# Swapping antibody side chains against a bacterial metal-sensitive regulator

The target is a metal-sensitive transcriptional regulator from bacteria, or possibly one domain of it. Its site is mostly helical and mixes basic and polar side chains with a hydrophobic patch.

Target sequence: MNKNICHPEKIVSQLHRIEGQVRAVEKMYNEKRDVEDIIRVVMAARASLDSVTRLLVDDKVSGCYDKSKVVKKKELLKLIDVFFNIT

Starting antibody Fv: VH: EVQLVESGAEVKKPGSSVKVSCKASGDSFAFYILSWVRQAPGQGLEWMGGIFPIADETNYAQKFQGRVTITADESTSTAYMELSSLRSEDTAVYYCARDLNNVFNIGDIAYAMAVWGQGTTVTVSS VL: QSALTQPASVSGSLGQSVTISCTGSSSDIGGYTDISWYQQHPGKAPNLMIYDTKRASGVSNRFSGSKSGNTASLTISGLQAEDEADYYCSSEKYYLLYVFGGGTKLTVL

The two are predicted to dock like this:
Amino acid sequence: MNKNICHPEKIVSQLHRIEGQVRAVEKMYNEKRDVEDIIRVVMAARASLDSVTRLLVDDKVSGCYDKSKVVKKKELLKLIDVFFNIT
Amino acid sequence: EVQLVESGAEVKKPGSSVKVSCKASGDSFAFYILSWVRQAPGQGLEWMGGIFPIADETNYAQKFQGRVTITADESTSTAYMELSSLRSEDTAVYYCARDLNNVFNIGDIAYAMAVWGQGTTVTVSS
Amino acid sequence: QSALTQPASVSGSLGQSVTISCTGSSSDIGGYTDISWYQQHPGKAPNLMIYDTKRASGVSNRFSGSKSGNTASLTISGLQAEDEADYYCSSEKYYLLYVFGGGTKLTVL
Repeated sequence: MNKNICHPEKIVSQLHRIEGQVRAVEKMYNEKRDVEDIIRVVMAARASLDSVTRLLVDDKVSGCYDKSKVVKKKELLKLIDVFFNIT
Repeated sequence: EVQLVESGAEVKKPGSSVKVSCKASGDSFAFYILSWVRQAPGQGLEWMGGIFPIADETNYAQKFQGRVTITADESTSTAYMELSSLRSEDTAVYYCARDLNNVFNIGDIAYAMAVWGQGTTVTVSS
Repeated sequence: QSALTQPASVSGSLGQSVTISCTGSSSDIGGYTDISWYQQHPGKAPNLMIYDTKRASGVSNRFSGSKSGNTASLTISGLQAEDEADYYCSSEKYYLLYVFGGGTKLTVL
């Protein structure tokens, strides 16, 4: 399979979508919209950040950020700790 | 089920402007990205621009930058596309289209124009 | 702006399979952006068929999308007369910035 499965443009595009969701939260708050809807957008933005994190982890494992295609066990364990906030 | 209903056909003179409306039924369109796409006779689809009303974001294809203005009115669930300095090449069918996803959708999502208006024919002639 | 290149036309016989290609610049397809596919019959609005290799709601399983390298493909199996239409690929080139391919006319023989 294509070993160049990296997601630089998708990551940046998703970050811009997250910016839009955050702007929506502020606008909805200032307009005093339904607080449950505000919370739903906050939760959606958080999930979108998790998705970006998974793309970043996937790209790191795929070698998109260095010349080596081999991710060492210790480096992989660091990525897992970062992704799941296990420290 | 959401439907997008566009305003009626228009005949315009060169140099004038046209403003096409797109009224959404059902869900509030303010939470969705809405795009404008045109198609000249016998030609392909051409994305003009889009708006994400709840985020106060609007963007335009470079070709139309400076001539197109896209706005939305949440109280009437209606979006508008205004194209100025009309030329005969602007003769086309103008579609509005709503994204599959809204501001509430979670995670990594794909963009797709899932709901389309019926199209508005704009004819630019002397 | 960067174009998505489609063949102008393709043809296939009833019951056969046909594949329509969509090729972009190195940054438009590969693993970088999602591709969607639209069907348009004459005089009608486009209809979403495929988004990021998934079928839209109500779309027959005869339609499938795939991508490899810098090319996305729409495959229609078991061709039927009503499949004769124009087909467009589309990509989110950047957030809130979209492009269409030039379109492919499918003729069913």

Numbering runs sequentially along each chain rather than by an antibody scheme. Antibody residues are marked heavy-chain or light-chain, and unmarked residues belong to the target. All structures and binding effects here are computed, and experiments would be needed to confirm them.

At the start, heavy-chain CDR-H1 and CDR-H2 cover the stretch from G20 to M28, CDR-H3 lies along D37 to A47, and light-chain CDR-L3 meets V12 to R17. Each mutant is made from the working design, the best so far, and compared with it.

## Heavy-chain D99->T + F104->L

What happens when CDR-H3 gives up an acid and an aromatic ring? The predicted effect is negative. Heavy-chain F104 rests against D37, R40 and V41, while leucine reaches only D37. The antibody shifts, and both salt bridges to K10 break. Heavy-chain position 99 has no steady contact in either form, though it could affect loop shape.

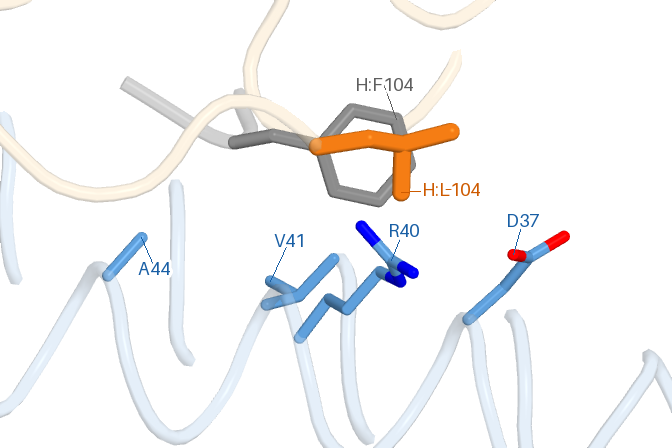
Heavy-chain F104->L beside D37, R40, V41 and A44, with the old side chain gray, the new one orange and target residues blue. In every panel, a dashed line is a polar contact in that particular model; the discussion ignores those that don't recur across predictions.

## Heavy-chain N105->P

Does proline suit the middle of CDR-H3? This mutant is predicted to bind worse. Both residues only graze the target, but the antibody moves, parting heavy-chain P53 from K27 and heavy-chain F104 from D37. Proline restricts the backbone and lacks an amide hydrogen, which may disturb the loop.

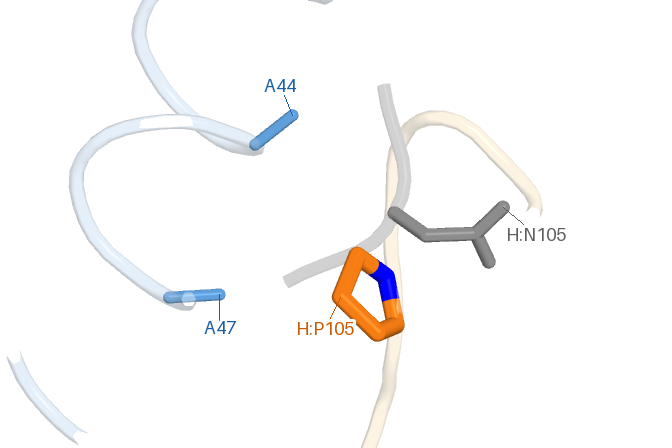
Heavy-chain N105->P near A44 and A47, with the old binder laid onto the new pose.

## Heavy-chain I33->L + I106->F

What comes of replacing isoleucines in CDR-H1 and CDR-H3? Predicted binding is about the same, so neither swap is kept. Heavy-chain position 106 trades A44 and A47 for R17 and Q21, perhaps an even exchange. Heavy-chain position 33 loses a faint contact with R17, and heavy-chain D108 loses its salt bridge to K10.

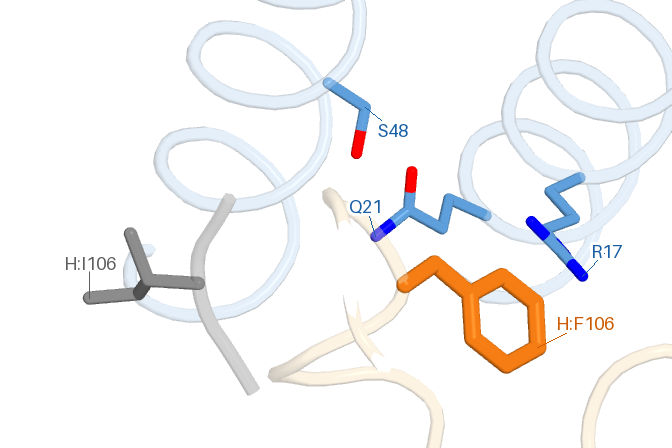
Heavy-chain I106->F with R17, Q21 and S48, the old binder overlaid on the new pose.

## Heavy-chain L100->G + I109->V

How do two smaller CDR-H3 residues fare? The predicted effect is negative, and the mutant cannot be placed reliably on the target. Heavy-chain L100 has no steady contact and heavy-chain I109 only brushes Q14 and R17, so contacts explain little. Glycine may loosen the loop.

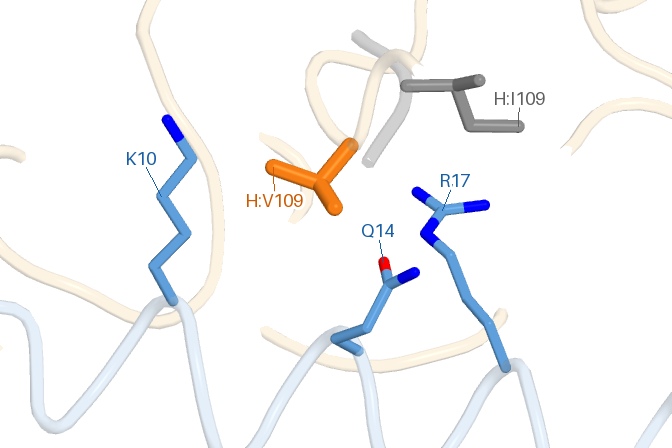
Heavy-chain I109->V with K10, Q14 and R17.

## Light-chain Y95->F

What does removing a hydroxyl from CDR-L3 do? The mutant is predicted to bind better and becomes the working design. The ring no longer lies against S13, but it stays on H16 and R17, and the backbone hydrogen bond to S13 survives. Heavy-chain E57 gains packing and a hydrogen bond with H16, suggesting that the plainer ring lets its neighbours settle around that histidine.

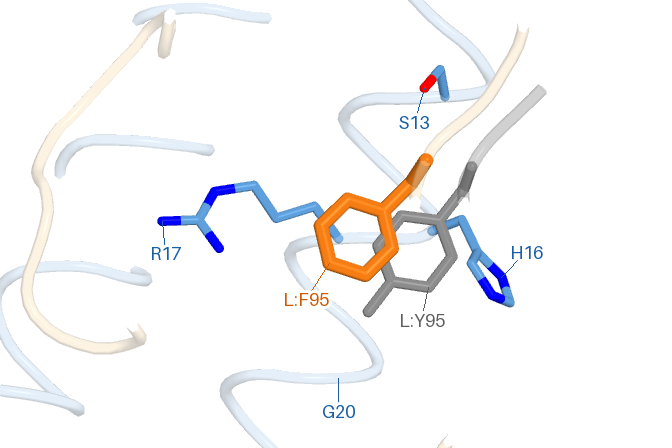
Light-chain Y95->F among S13, H16, R17 and G20.

## Heavy-chain G107->R + light-chain D34->I

How does arginine in CDR-H3 combine with isoleucine in CDR-L1? Together, their predicted effect is negative. Heavy-chain G107 sits close to Q14, A44, A47, S48 and S51, probably leaving little room for arginine, which finds no steady contact. Light-chain I34 merely grazes K10. The antibody shifts, losing the salt bridge to K27 and packing on D37 and V41.

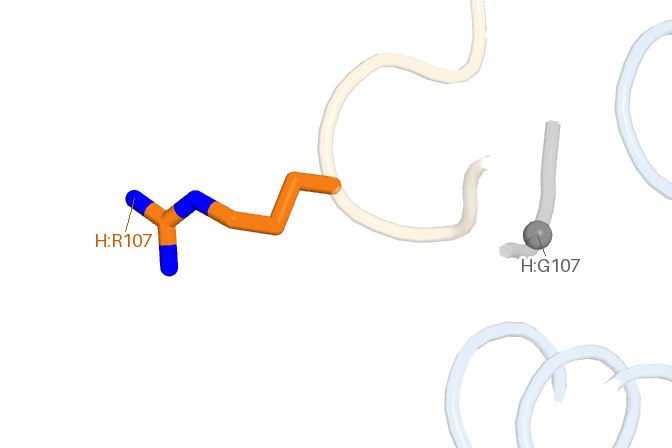
Heavy-chain G107->R, with the old binder laid onto the new pose and no target residue near enough to draw.

## Heavy-chain I54->M

Does a longer hydrophobic side chain suit CDR-H2? The mutant is predicted to bind worse. Methionine keeps isoleucine's contacts with A24 and M28 and adds K27, so local contacts do not explain the result. Its flexibility may carry a cost. Elsewhere, a hydrogen bond to R17 forms while heavy-chain D108 loses its bridge to K10.

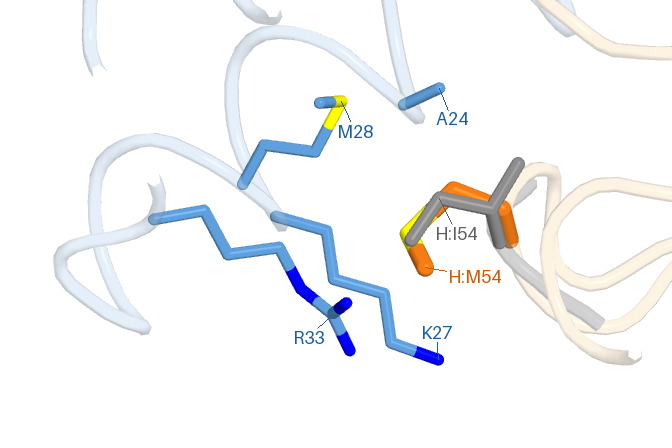
Heavy-chain I54->M beside A24, K27, M28 and R33.

## Heavy-chain F104->L + light-chain F95->Y

What if leucine enters CDR-H3 as tyrosine returns to CDR-L3? The predicted effect is strongly negative. Leucine again holds D37 but lets go of R40 and V41. Tyrosine reverses a favorable swap, and the contacts between heavy-chain E57 and H16 vanish. The K27 salt bridge also goes, although light-chain E92 gains one with R17.

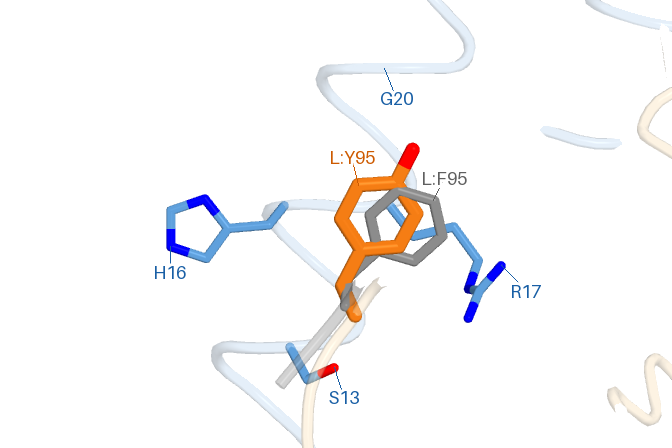
Light-chain F95->Y with S13, H16, R17 and G20.

## Heavy-chain F31->Y + V103->I

What follows from adding a hydroxyl in CDR-H1 and a carbon in CDR-H3? This mutant is predicted to bind better, and both swaps carry forward. Heavy-chain I103 keeps valine's contacts with Q21 and V41 and also reaches A24, plausibly filling the hydrophobic patch more fully. Heavy-chain Y31 stays on M28, and heavy-chain N101 gains a hydrogen bond to R17. Neither swap can be credited alone.

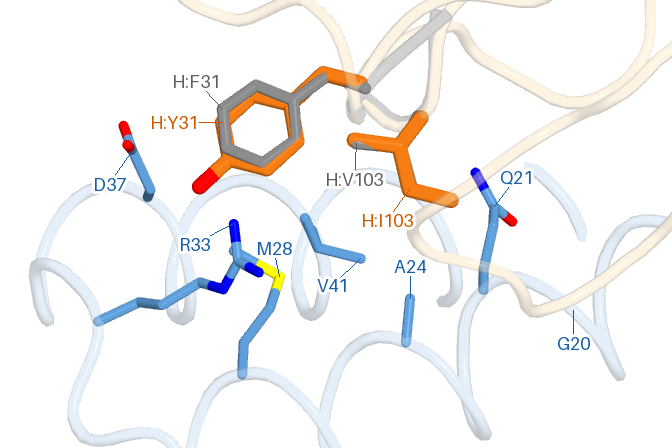
Heavy-chain F31->Y + V103->I with G20, Q21, A24, M28, R33, D37 and V41.

## Heavy-chain F104->N + G107->S

How does CDR-H3 respond to two polar side chains? The mutant is predicted to bind far worse, with no dependable placement on the target. Asparagine probably cannot replace the ring spanning D37, R40 and V41. Serine may crowd the spot where glycine's backbone now hydrogen-bonds to Q14 and S48.

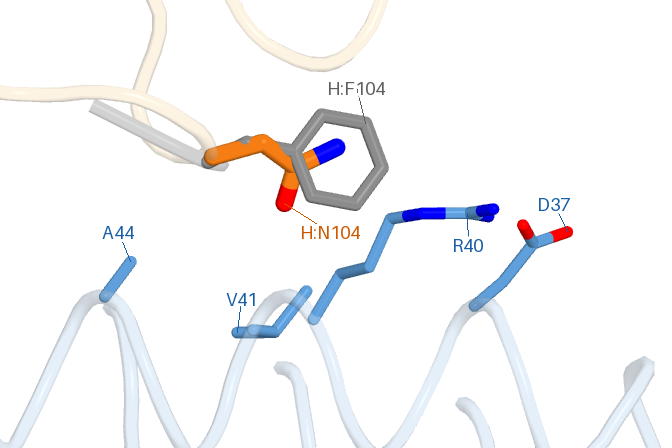
Heavy-chain F104->N with D37, R40, V41 and A44.

## Heavy-chain D56->N + I106->V

What results from neutralizing a CDR-H2 acid and trimming a CDR-H3 side chain? The predicted effect is negative. Heavy-chain D56 forms a salt bridge with K27, whereas uncharged asparagine makes no lasting contact. Valine keeps A47 and adds A44, so the lost charge pair is the likelier cause, though it is not tested alone.

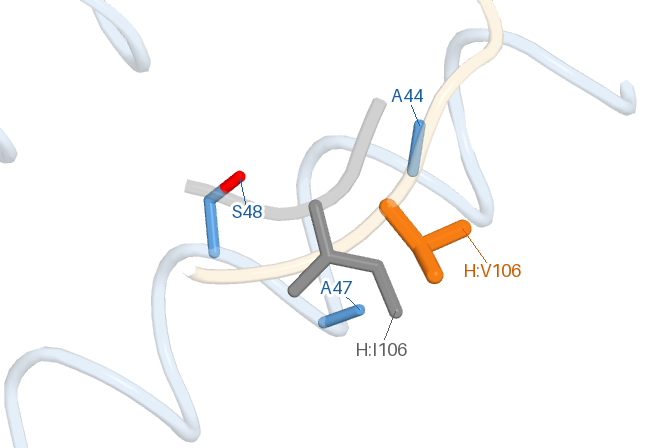
Heavy-chain I106->V beside A44, A47 and S48.

## Heavy-chain N102->S

Does a shorter polar side chain matter at this CDR-H3 position? The predicted effect is roughly neutral, and the working design stands. Both residues hydrogen-bond to R17 through the backbone, which may explain the tolerance. Heavy-chain D108 loses its bridge to K10 without evident cost.

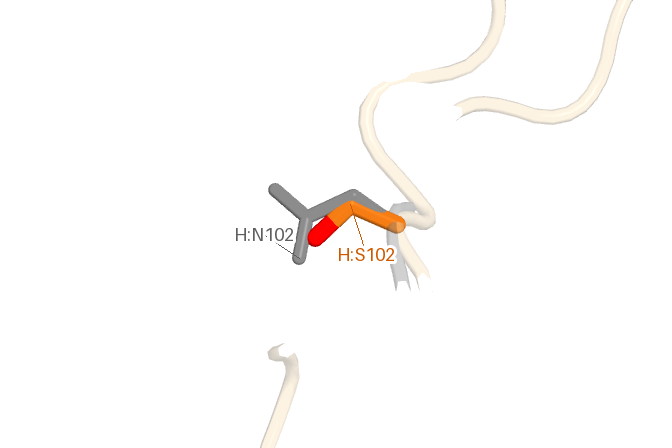
Heavy-chain N102->S, with no target residue close enough to draw.

## Heavy-chain I103->T + light-chain E92->D

What about threonine in CDR-H3 with a shorter acid in CDR-L3? The predicted effect is strongly negative. Threonine retains V41 and the backbone hydrogen bond to Q21 but stops packing against Q21 and A24, suggesting it is too small or polar for this patch. Light-chain position 92 loses only a glancing contact with S13. The backbone bond from heavy-chain N105 to R17 also breaks.

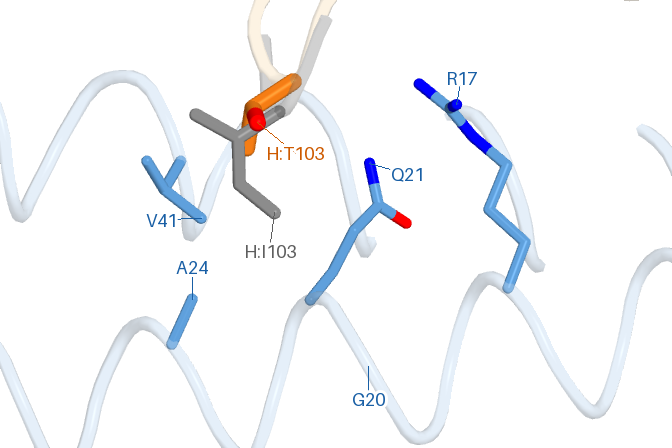
Heavy-chain I103->T among R17, G20, Q21, A24 and V41.

## Heavy-chain I106->G + light-chain E92->L

What happens when CDR-H3 loses a side chain and CDR-L3 loses a charge? The mutant is predicted to bind better, so both swaps join the working design. Glycine exchanges isoleucine's packing on A47 for light touches with Q21, A44, A47 and S48, and heavy-chain Y111 gains a hydrogen bond to R17. Light-chain L92 has no steady contact. The loops may fit more comfortably, but the contacts do not reveal which swap matters.

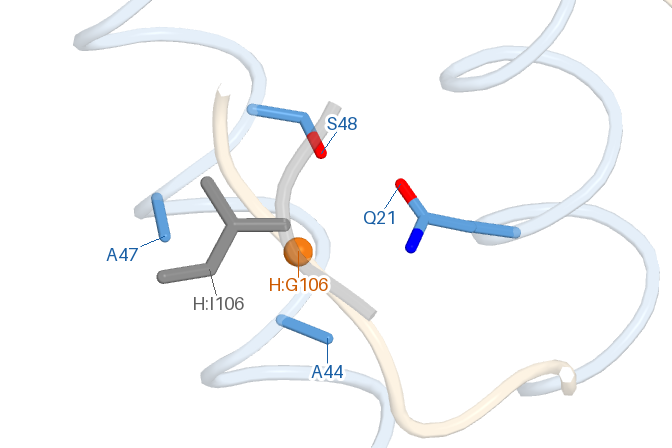
Heavy-chain I106->G near Q21, A44, A47 and S48.

## Light-chain Y32->F

What does removing a hydroxyl do in CDR-L1? Predicted binding is essentially unchanged, and tyrosine stays. The ring's contact moves from H7 to K10, apparently a trade of similar value.

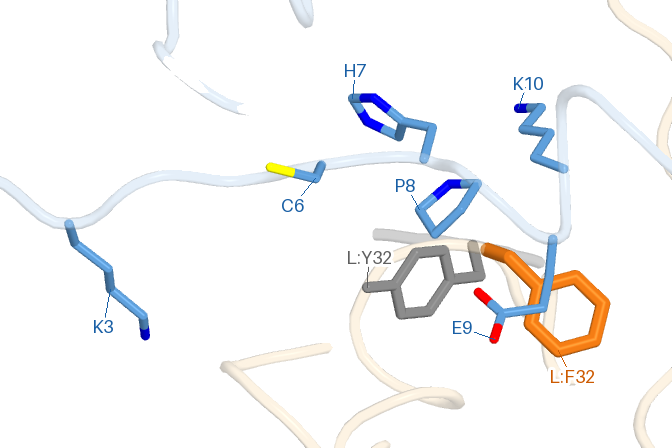
Light-chain Y32->F with K3, C6, H7, P8, E9 and K10.

## Heavy-chain F104->V + light-chain Y32->I

How do branched side chains compare with these two rings? The mutant is predicted to bind worse. Valine holds R40 but misses D37 and V41, and light-chain I32 loses tyrosine's contact with H7. Both seem to lack the rings' reach. Heavy-chain Y31 gains a hydrogen bond to D37, while heavy-chain Y111 loses its bond to R17.

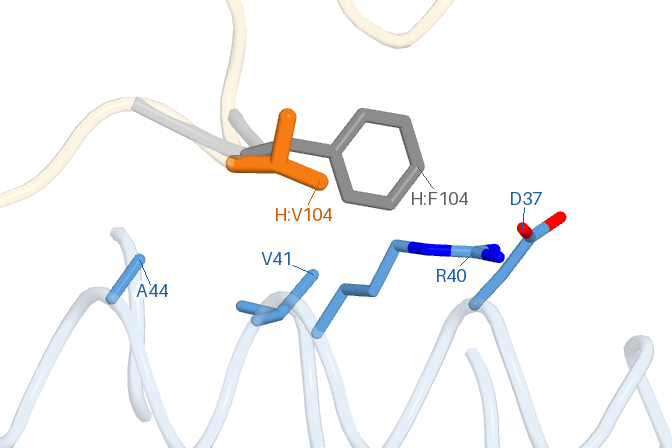
Heavy-chain F104->V beside D37, R40, V41 and A44.

## The final design and what the target wants

The best design carries heavy-chain F31->Y + V103->I + I106->G and light-chain E92->L + Y95->F. It is predicted to bind far better than the start, with moderate confidence in the modelled interface.

Final sequence: VH: EVQLVESGAEVKKPGSSVKVSCKASGDSFAYYILSWVRQAPGQGLEWMGGIFPIADETNYAQKFQGRVTITADESTSTAYMELSSLRSEDTAVYYCARDLNNIFNGGDIAYAMAVWGQGTTVTVSS VL: QSALTQPASVSGSLGQSVTISCTGSSSDIGGYTDISWYQQHPGKAPNLMIYDTKRASGVSNRFSGSKSGNTASLTISGLQAEDEADYYCSSLKYFLLYVFGGGTKLTVL

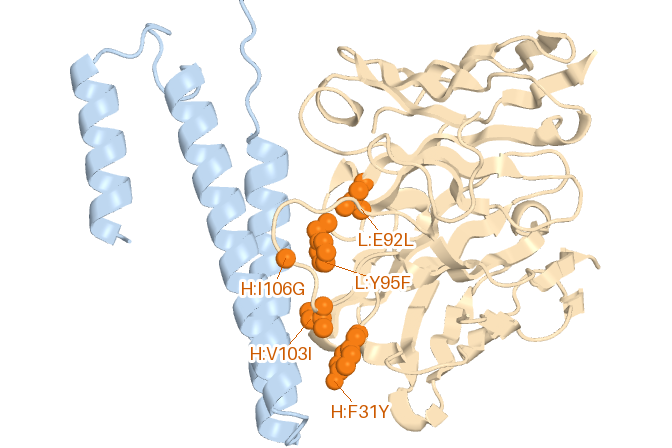
The final complex, with the target pale blue, the binder pale orange and the changed side chains as orange spheres.

The predictions favor well-fitted hydrophobic side chains at the heart of the interface. Heavy-chain F104 spans D37, R40 and V41, and every mutant replacing it is predicted to bind worse, though each carries a second swap. Heavy-chain I103 covers Q21, A24 and V41, while heavy-chain I54 and heavy-chain Y31 meet M28. Over H16 and R17, light-chain position 95 favors phenylalanine to tyrosine.

Around this core, the favored design pairs acids with basic residues, notably heavy-chain D56 with K27 and heavy-chain E57 with R23. CDR-H3 hydrogen-bonds largely through its backbone. Glycine appears to suit heavy-chain position 107, whereas heavy-chain position 106 seems to accept very different sizes.

The predictions argue against proline at heavy-chain position 105 and methionine at heavy-chain position 54. Less certainly, because the evidence comes from paired swaps, they also discourage smaller or polar residues at heavy-chain positions 103 and 104, a side chain at heavy-chain position 107, and removing the charge of heavy-chain D56.